A binder for this site on a CASTOR ACT domain-containing protein from Agaricomycetes faces mixed chemistry. A helix sets charged side chains beside small hydrophobic ones, while nearby strands and loops offer nonpolar surface and polar backbone. The structures and outcomes described here are computed predictions, plausible but untested.

Target: MPPPADHPAFRLQVLQQIFDVKQYPCDHDILDVLDSLRASLNQAGLFSLTRTAEEVSIVHQAYEGEGRWKCIKILGPMDFGLTGVMCNFTAPLKEAKIPVFVISTWNTDYVLIPAGDVDKAVAVLTHDGWQFV

Starting nanobody: EVQLVESGGGLVQAGGSLRLSCAASGFTISGYAMTWYRQAPGKEREWVAAITSDGDTFYADSVKGRFTISRDNSKNTVYLQMNSLKPEDTAVYYCNVFIASDDIPNGFYWGQGTQVTVSS

Modelled complex:
């Protein structure tokens, strides 16, 4: 599905870094997790930690080229009242059978794509009318 | 230095055919999706066709069934076969690639374009 409007907030950026996703038990000490990832925390760019009652899930820039994920950022900012943006964005990826890992922030969404699928993701998104910067 | 050089444009009568080429240098196309865009005078740049590294193809509705994108990795070249040309196909055609590499700054790279003019 195309973006909701021809607006700069719906432009896409492929971030230059490559990322890993890690999981820890929900009862793991978060300070210990952060200490183990101190090098990643010191780097500029995307770092996300989510804790639920079931797990701690972390997205961080990969160390030593082991990363499996590239990130497509929707530039934003997007109003909380907007609907259907992620549906429209993910629809062509679903049709292409590309798995996604989504991280939402206050301003926008960051979507992880398997590194080997990025060329196809860019092709199907531009085909649907999304524009990259 | 990454370069994309389009060729094969020209003047053709409506209903005719042209084959555009996009010769790449400074990187190997085999790992990348390649895309054609076009821009008519006074209009926004329009997405036309794309081919992925594994050979899947995608087309704008306005050209589907008339245009065919292909790649020859051994020649580091992408083609756009344009059949049943119409006056509304008149535009400058651009080749485009997104590159992510340790050696090359990440981003989109564009050719300078080749003019296609379809007379009625």
């Amino acid at each position: 599905m195309p973006p909701p409007a021809d607006h700069p907030a719906f432009r896409l950026q492929v971030l230059q870094q490559i990322f890993d996703v890690k999981q820890y038990p929900c009862d793991h000490d978060i300070l210990d997790v952060l200490d183990s990832l101190r090098a990643s925390l010191n780097q500029a760019g995307l770092f996300s930690l989510t804790r639920t009652a079931e797990e701690v899930s972390i997205v961080h820039q990969a160390y030593e080229g082991e990363g499996r994920w590239k990130c497509i950022k929707i530039l934003g900012p997007m109003d909380f009242g907007l609907t259907g943006v992620m549906c429209n964005f993910t629809a062509p990826l679903k049709e292409a059978k590309i798995p996604v890992f989504v991280i939402s922030t206050w301003n926008t969404d960051y979507v992880l794509i398997p590194a080997g699928d990025v060329d196809k993701a860019v092709a199907v998104l531009t085909h649907d009318g999304w524009q990259f910067v | 230095e990454v370069q994309l050089v389009e060729s094969g444009g020209g003047l053709v009568q409506a209903g005719g055919s042209l084959r555009l080429s996009c010769a790449a240098s400074g990187f190997t196309i085999s790992g990348y999706a390649m895309t054609w865009y076009r821009q008519a005078p006074g209009k926004e740049r329009e997405w036309v066709a794309a081919i992925t590294s594994d050979g899947d193809t995608f087309y704008a509705d306005s050209v589907k069934g008339r245009f065919t994108i292909s790649r020859d990795n051994s020649k580091n070249t992408v083609y756009l076969q344009m059949n049943s040309l119409k006056p509304e196909d008149t535009a400058v055609y651009y080749c485009n690639v997104f590159i992510a590499s340790d050696d090359i700054p990440n981003g989109f790279y564009w050719g300078q374009g080749t003019q296609v003019t379809v007379s009625s």

Numbering is sequential along each chain. All substitutions are in the binder, and the starting nanobody is the first running best.

## Candidate 1

Status of A to L at position 33, A to R at 50 and Y to A at 59: predicted affinity falls sharply. No reliable pose emerges. Binder A33 and A50 lie against target D119 and A123, so larger side chains may crowd the helix.

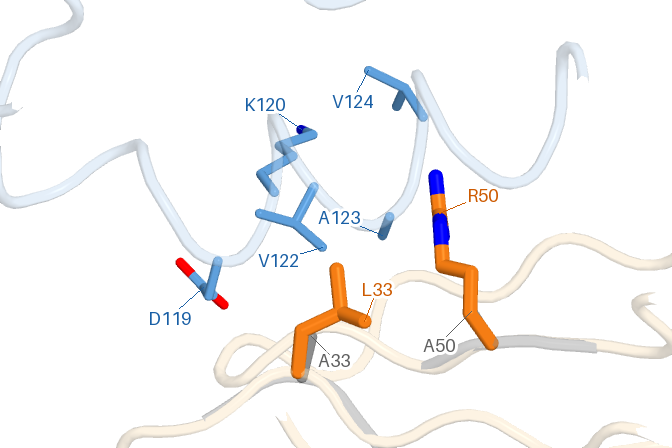
Substitutions at 33 and 50, overlaid on the earlier pose near target D119 and A123, with old side chains gray, new ones orange and target residues blue. Only one of the repeated predictions is pictured each time, with dashes for its possible hydrogen bonds; the discussion ignores those that don't recur across predictions.

## Candidate 2

Should A to I at position 50 and Y to S at 59 be made, predicted recognition deteriorates greatly. The pose becomes uncertain. Binder Y59 hydrogen-bonds to target H127 through its backbone, which serine retains, so any harm there is probably indirect.

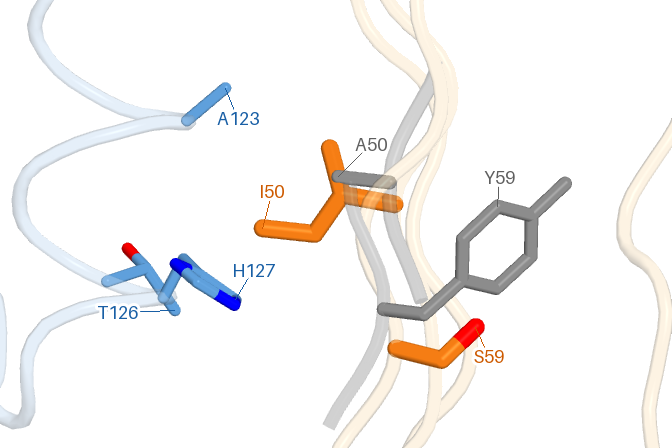
Substitutions at 50 and 59 near target A123 and H127.

## Candidate 3

According to the prediction, S to D at position 53, F to I at 58 and Y to D at 59 make the binder much worse at holding the target. Its placement is unresolved. Binder S53 hydrogen-bonds to target D119, which could repel an aspartate, and F58 covers target A123, V124 and H127.

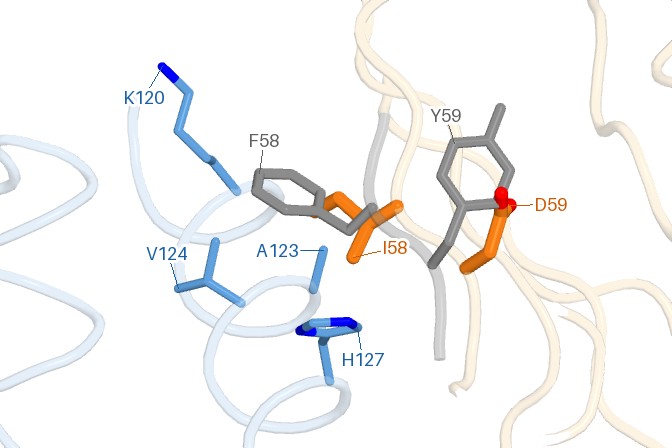
Substitutions at 58 and 59 near target A123, V124 and H127.

## Candidate 4

With A to V at position 100, the modelled binder greatly underperforms the running best. No dependable pose remains. The alanine only grazes target K70, so the contacts do not explain the loss.

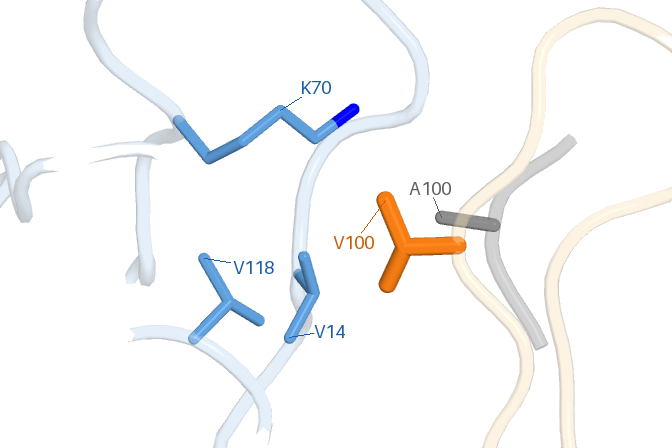
A to V at 100 near target V14 and K70.

## Candidate 5

Status of G to T at position 31 and D to E at 103: predicted affinity improves, giving a new running best. Position 31 still just brushes target D119, and 103 has no lasting partner either way. The contacts leave the gain unexplained.

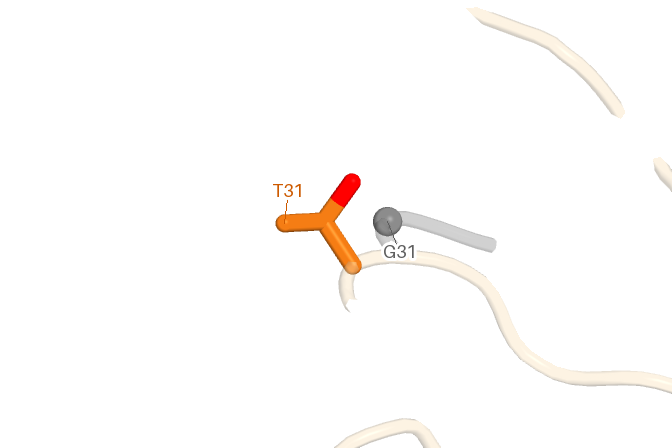
G to T at 31, with no target residue close enough to draw.

## Candidate 6

Should F to N at position 108 be made, predicted recognition improves greatly, and this becomes the running best. The phenylalanine rests on target V122 and F132, whereas asparagine hydrogen-bonds to the F132 backbone. Binder F98 now packs against target F132, and A100 against target V14, though N106 loses its bond to the target Q16 backbone. The smaller amide may satisfy exposed backbone while letting CDR3 settle closer.

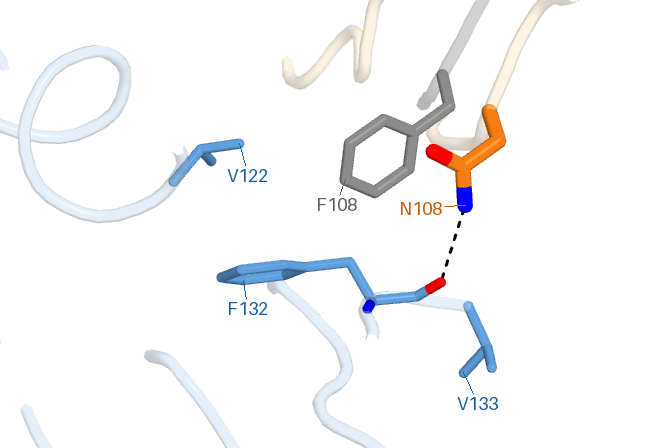
F to N at 108 near target V122, F132 and V133.

## Candidate 7

According to the prediction, I to T at position 104, N to G at 106 and N to F at 108 weaken the hold considerably. The complex is poorly defined. Binder I104 has no steady partner, but N106 and N108 bond to the backbone of target V14 and F132. Removing both amides plausibly unfastens CDR3.

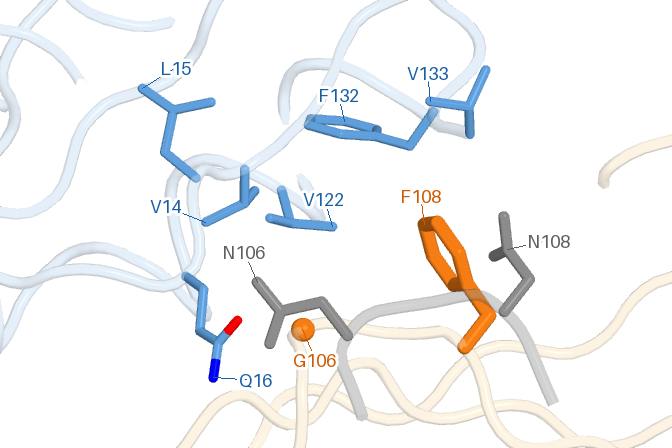
Substitutions at 106 and 108 near target V14 and F132.

## Candidate 8

With F to R at position 58, Y to N at 59 and S to R at 101, the modelled binder falls far behind. It finds no convincing pose. Arginine may suit target A123 and V124 poorly, though the other changes touch residues whose backbones bond to target H127 and Q16.

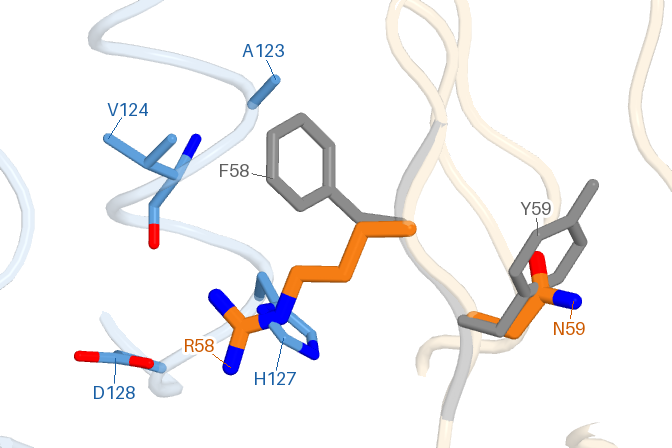
Substitutions at 58 and 59, overlaid on the earlier pose near target A123, V124 and H127.

## Candidate 9

Status of T to S at position 52: predicted affinity is about unchanged, and the running best stands. Serine still lies against target K120, which binder D56 and F58 now also pack against, perhaps offsetting the missing methyl.

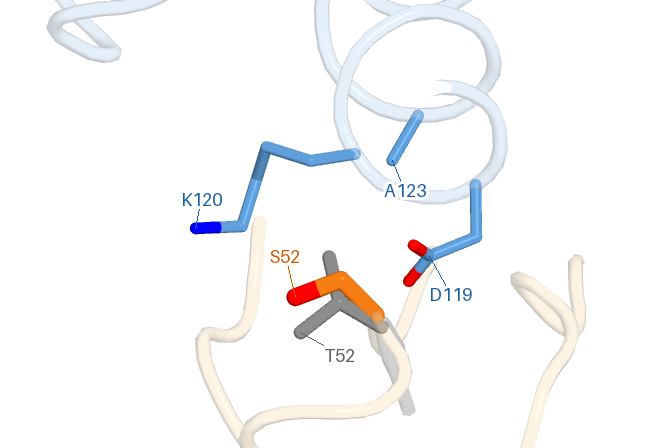
T to S at 52 near target D119 and K120.

## Candidate 10

Should A to S at position 50, S to F at 53 and F to L at 58 be made, predicted recognition deteriorates severely. No trustworthy pose results. Positions 50 and 58 both meet target A123, but the likelier problem is a ring at 53, lacking serine's hydroxyl for target D119.

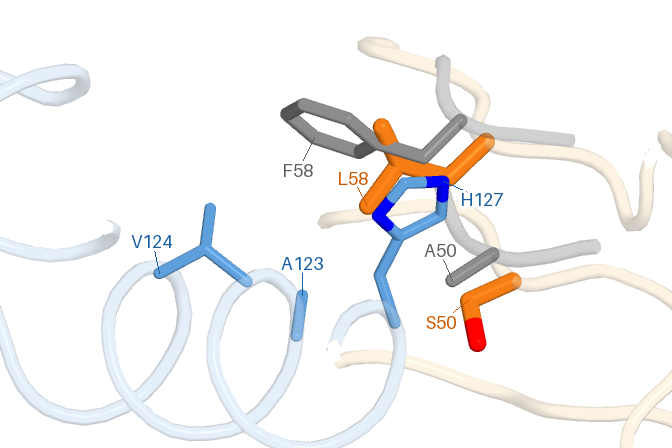
Substitutions at 50 and 58 near target A123 and V124.

## Candidate 11

According to the prediction, S to T at position 53, D to T at 54 and Y to L at 59 greatly loosen the hold. The pose is doubtful. Binder D54 gives up the charge that pairs with target K120, and branching at 53 may crowd target D119.

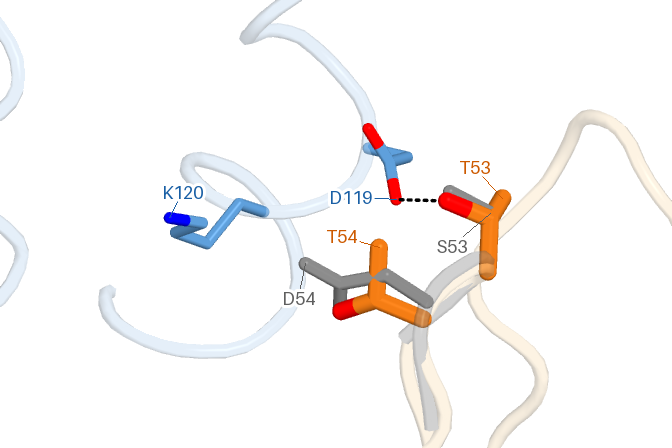
Substitutions at 53 and 54 near target D119 and K120.

## Candidate 12

With S to N at position 53, the modelled binder falls well short of the running best. This change alone leaves no reliable pose. Serine bonds to target D119 through both backbone and side chain, and a longer amide probably cannot reproduce that geometry.

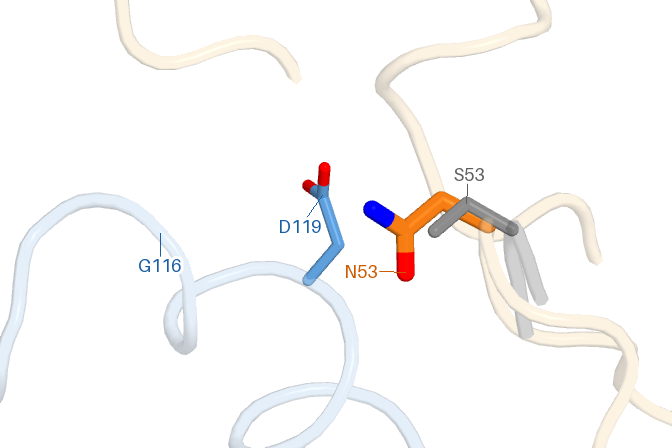
S to N at 53 near target G116 and D119.

## Candidate 13

Status of S to T at position 53, D to P at 56 and Y to S at 59: predicted affinity drops steeply. Placement is again uncertain. Besides altering the partner of target D119, these changes remove binder D56's salt bridge to target K120, and proline may distort CDR2.

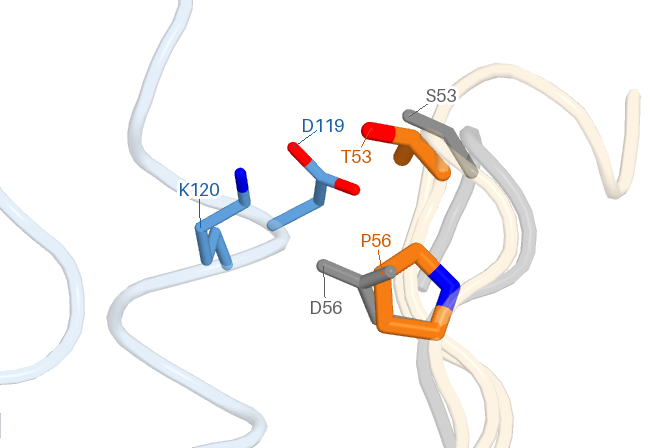
Substitutions at 53 and 56, overlaid on the earlier pose near target D119 and K120.

## Candidate 14

Should A to K at position 50, F to V at 58 and A to N at 100 be made, predicted recognition suffers badly. No clear pose survives. The original residues cover target A123, V124 and V14, nonpolar surfaces that probably disfavor buried charge or an amide.

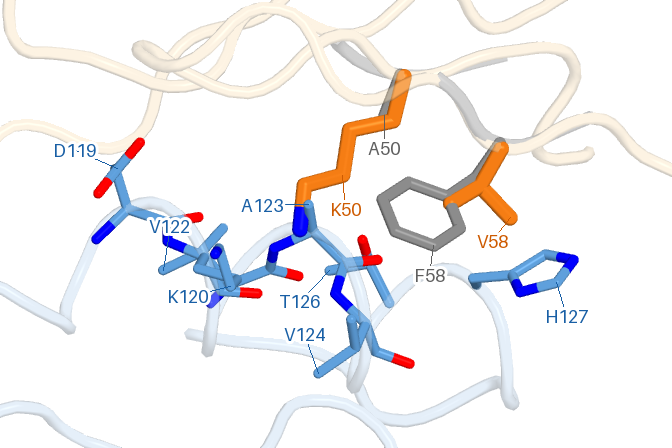
Substitutions at 50 and 58, overlaid on the earlier pose near target A123 and V124.

## Candidate 15

According to the prediction, T to N at position 52 makes the binder far worse at holding the target. The pose is unresolved. Threonine and serine both fit against target K120, suggesting that asparagine reaches too far.

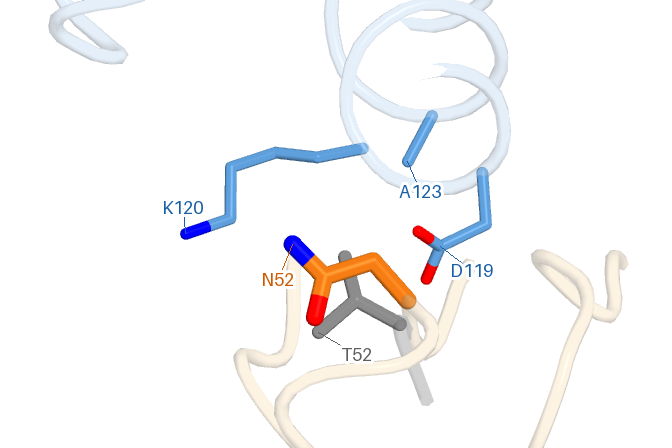
T to N at 52, overlaid on the earlier pose near target D119 and K120.

## Candidate 16

With T to G at position 31 and E to D at 103, the modelled binder roughly matches the running best, which is kept. Position 31 still skims target D119, and 103 remains unengaged. Reversing candidate 5 thus costs little once N108 is present.

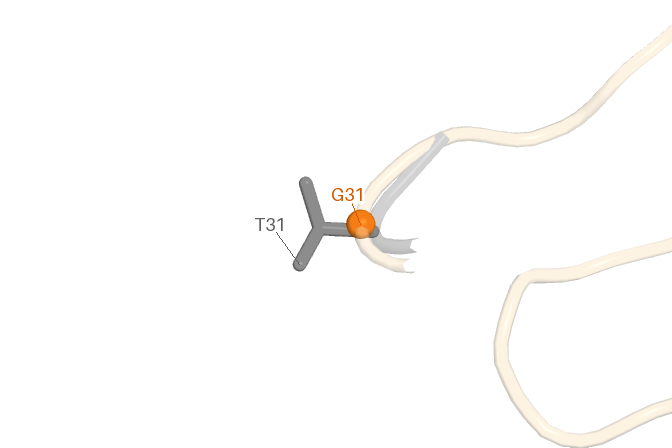
T to G at 31, with no target residue close enough to draw.

## Candidate 17

Status of T to V at position 52, A to V at 100 and N to Q at 106: predicted affinity improves, and all are carried forward. V52 packs against target D119 as well as K120, and V100 stays on target V14. Q106 keeps the bond to the target V14 backbone, packs against that residue, and adds bonds to target Q16 and the V133 backbone. Binder S101 loses its bond to Q16, while A33, D56 and F58 gain helix packing.

Glutamine's reach may help, but no substitution can be credited individually. V100 fares badly in candidate 4, so its effect evidently depends on context.

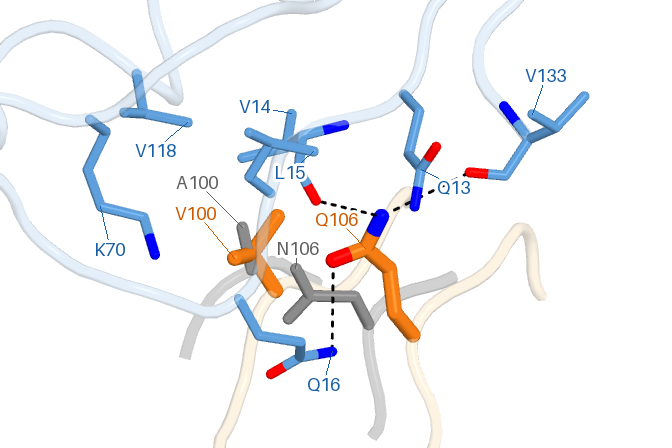
Substitutions at 100 and 106 near target V14, Q16 and V133.

## Candidate 18

Should D to E at position 56, F to L at 58 and P to E at 105 be made, predicted recognition stays about level, and the running best is retained. E56 preserves the salt bridge to target K120, and L58 still covers target A123 and V124, but neither packs against K120. Position 105 remains unengaged. Binder D54's salt bridge, A33's contact with target A123 and Q106's bond to target V133 disappear without evident cost.

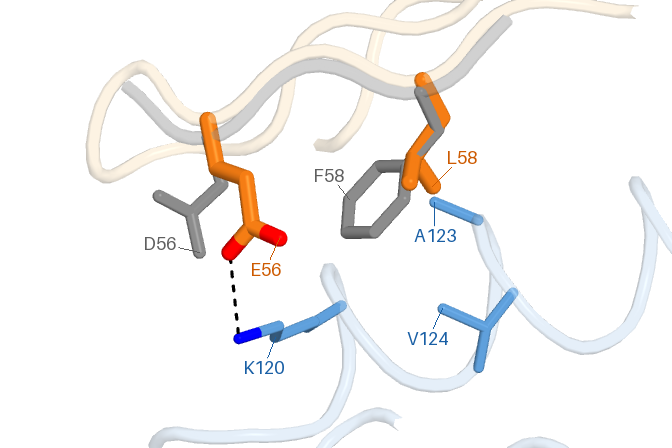
Substitutions at 56 and 58 near target K120, A123 and V124.

## Overall best

Candidate 17 is the best design, with a confidently modelled interface and predicted binding far better than the start. It carries T31, V52, V100, E103, Q106 and N108.

Final nanobody: EVQLVESGGGLVQAGGSLRLSCAASGFTISTYAMTWYRQAPGKEREWVAAIVSDGDTFYADSVKGRFTISRDNSKNTVYLQMNSLKPEDTAVYYCNVFIVSDEIPQGNYWGQGTQVTVSS

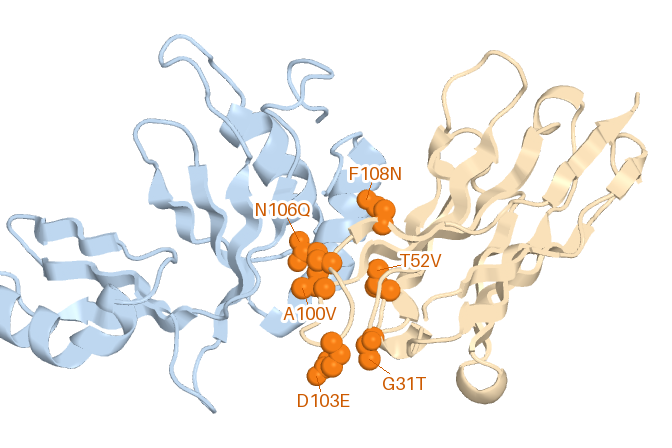
The final complex, with target pale blue, binder pale orange and changed side chains as orange spheres.

## What the predictions favor

Along the helix, the predictions favor serine at binder position 53 for target D119, a compact residue at 52, and acidic side chains at 54 and 56 for target K120, with the bridge from 54 apparently dispensable. Position 58 suits phenylalanine, or in one combination leucine, over target A123 and V124. Binder W47 and the Y59 backbone hold target T126 and H127.

In CDR3, they favor F98 against target V14, V122, F132 and V133, a small hydrophobic residue at 100, and amides at 106 and 108 for the target's backbone. N108 is the clearest single gain.

The predictions argue against asparagine at 52 or 53 and phenylalanine at 108. Enlarging A33 or A50 and replacing Y59 also look risky, though these changes appear only in combinations.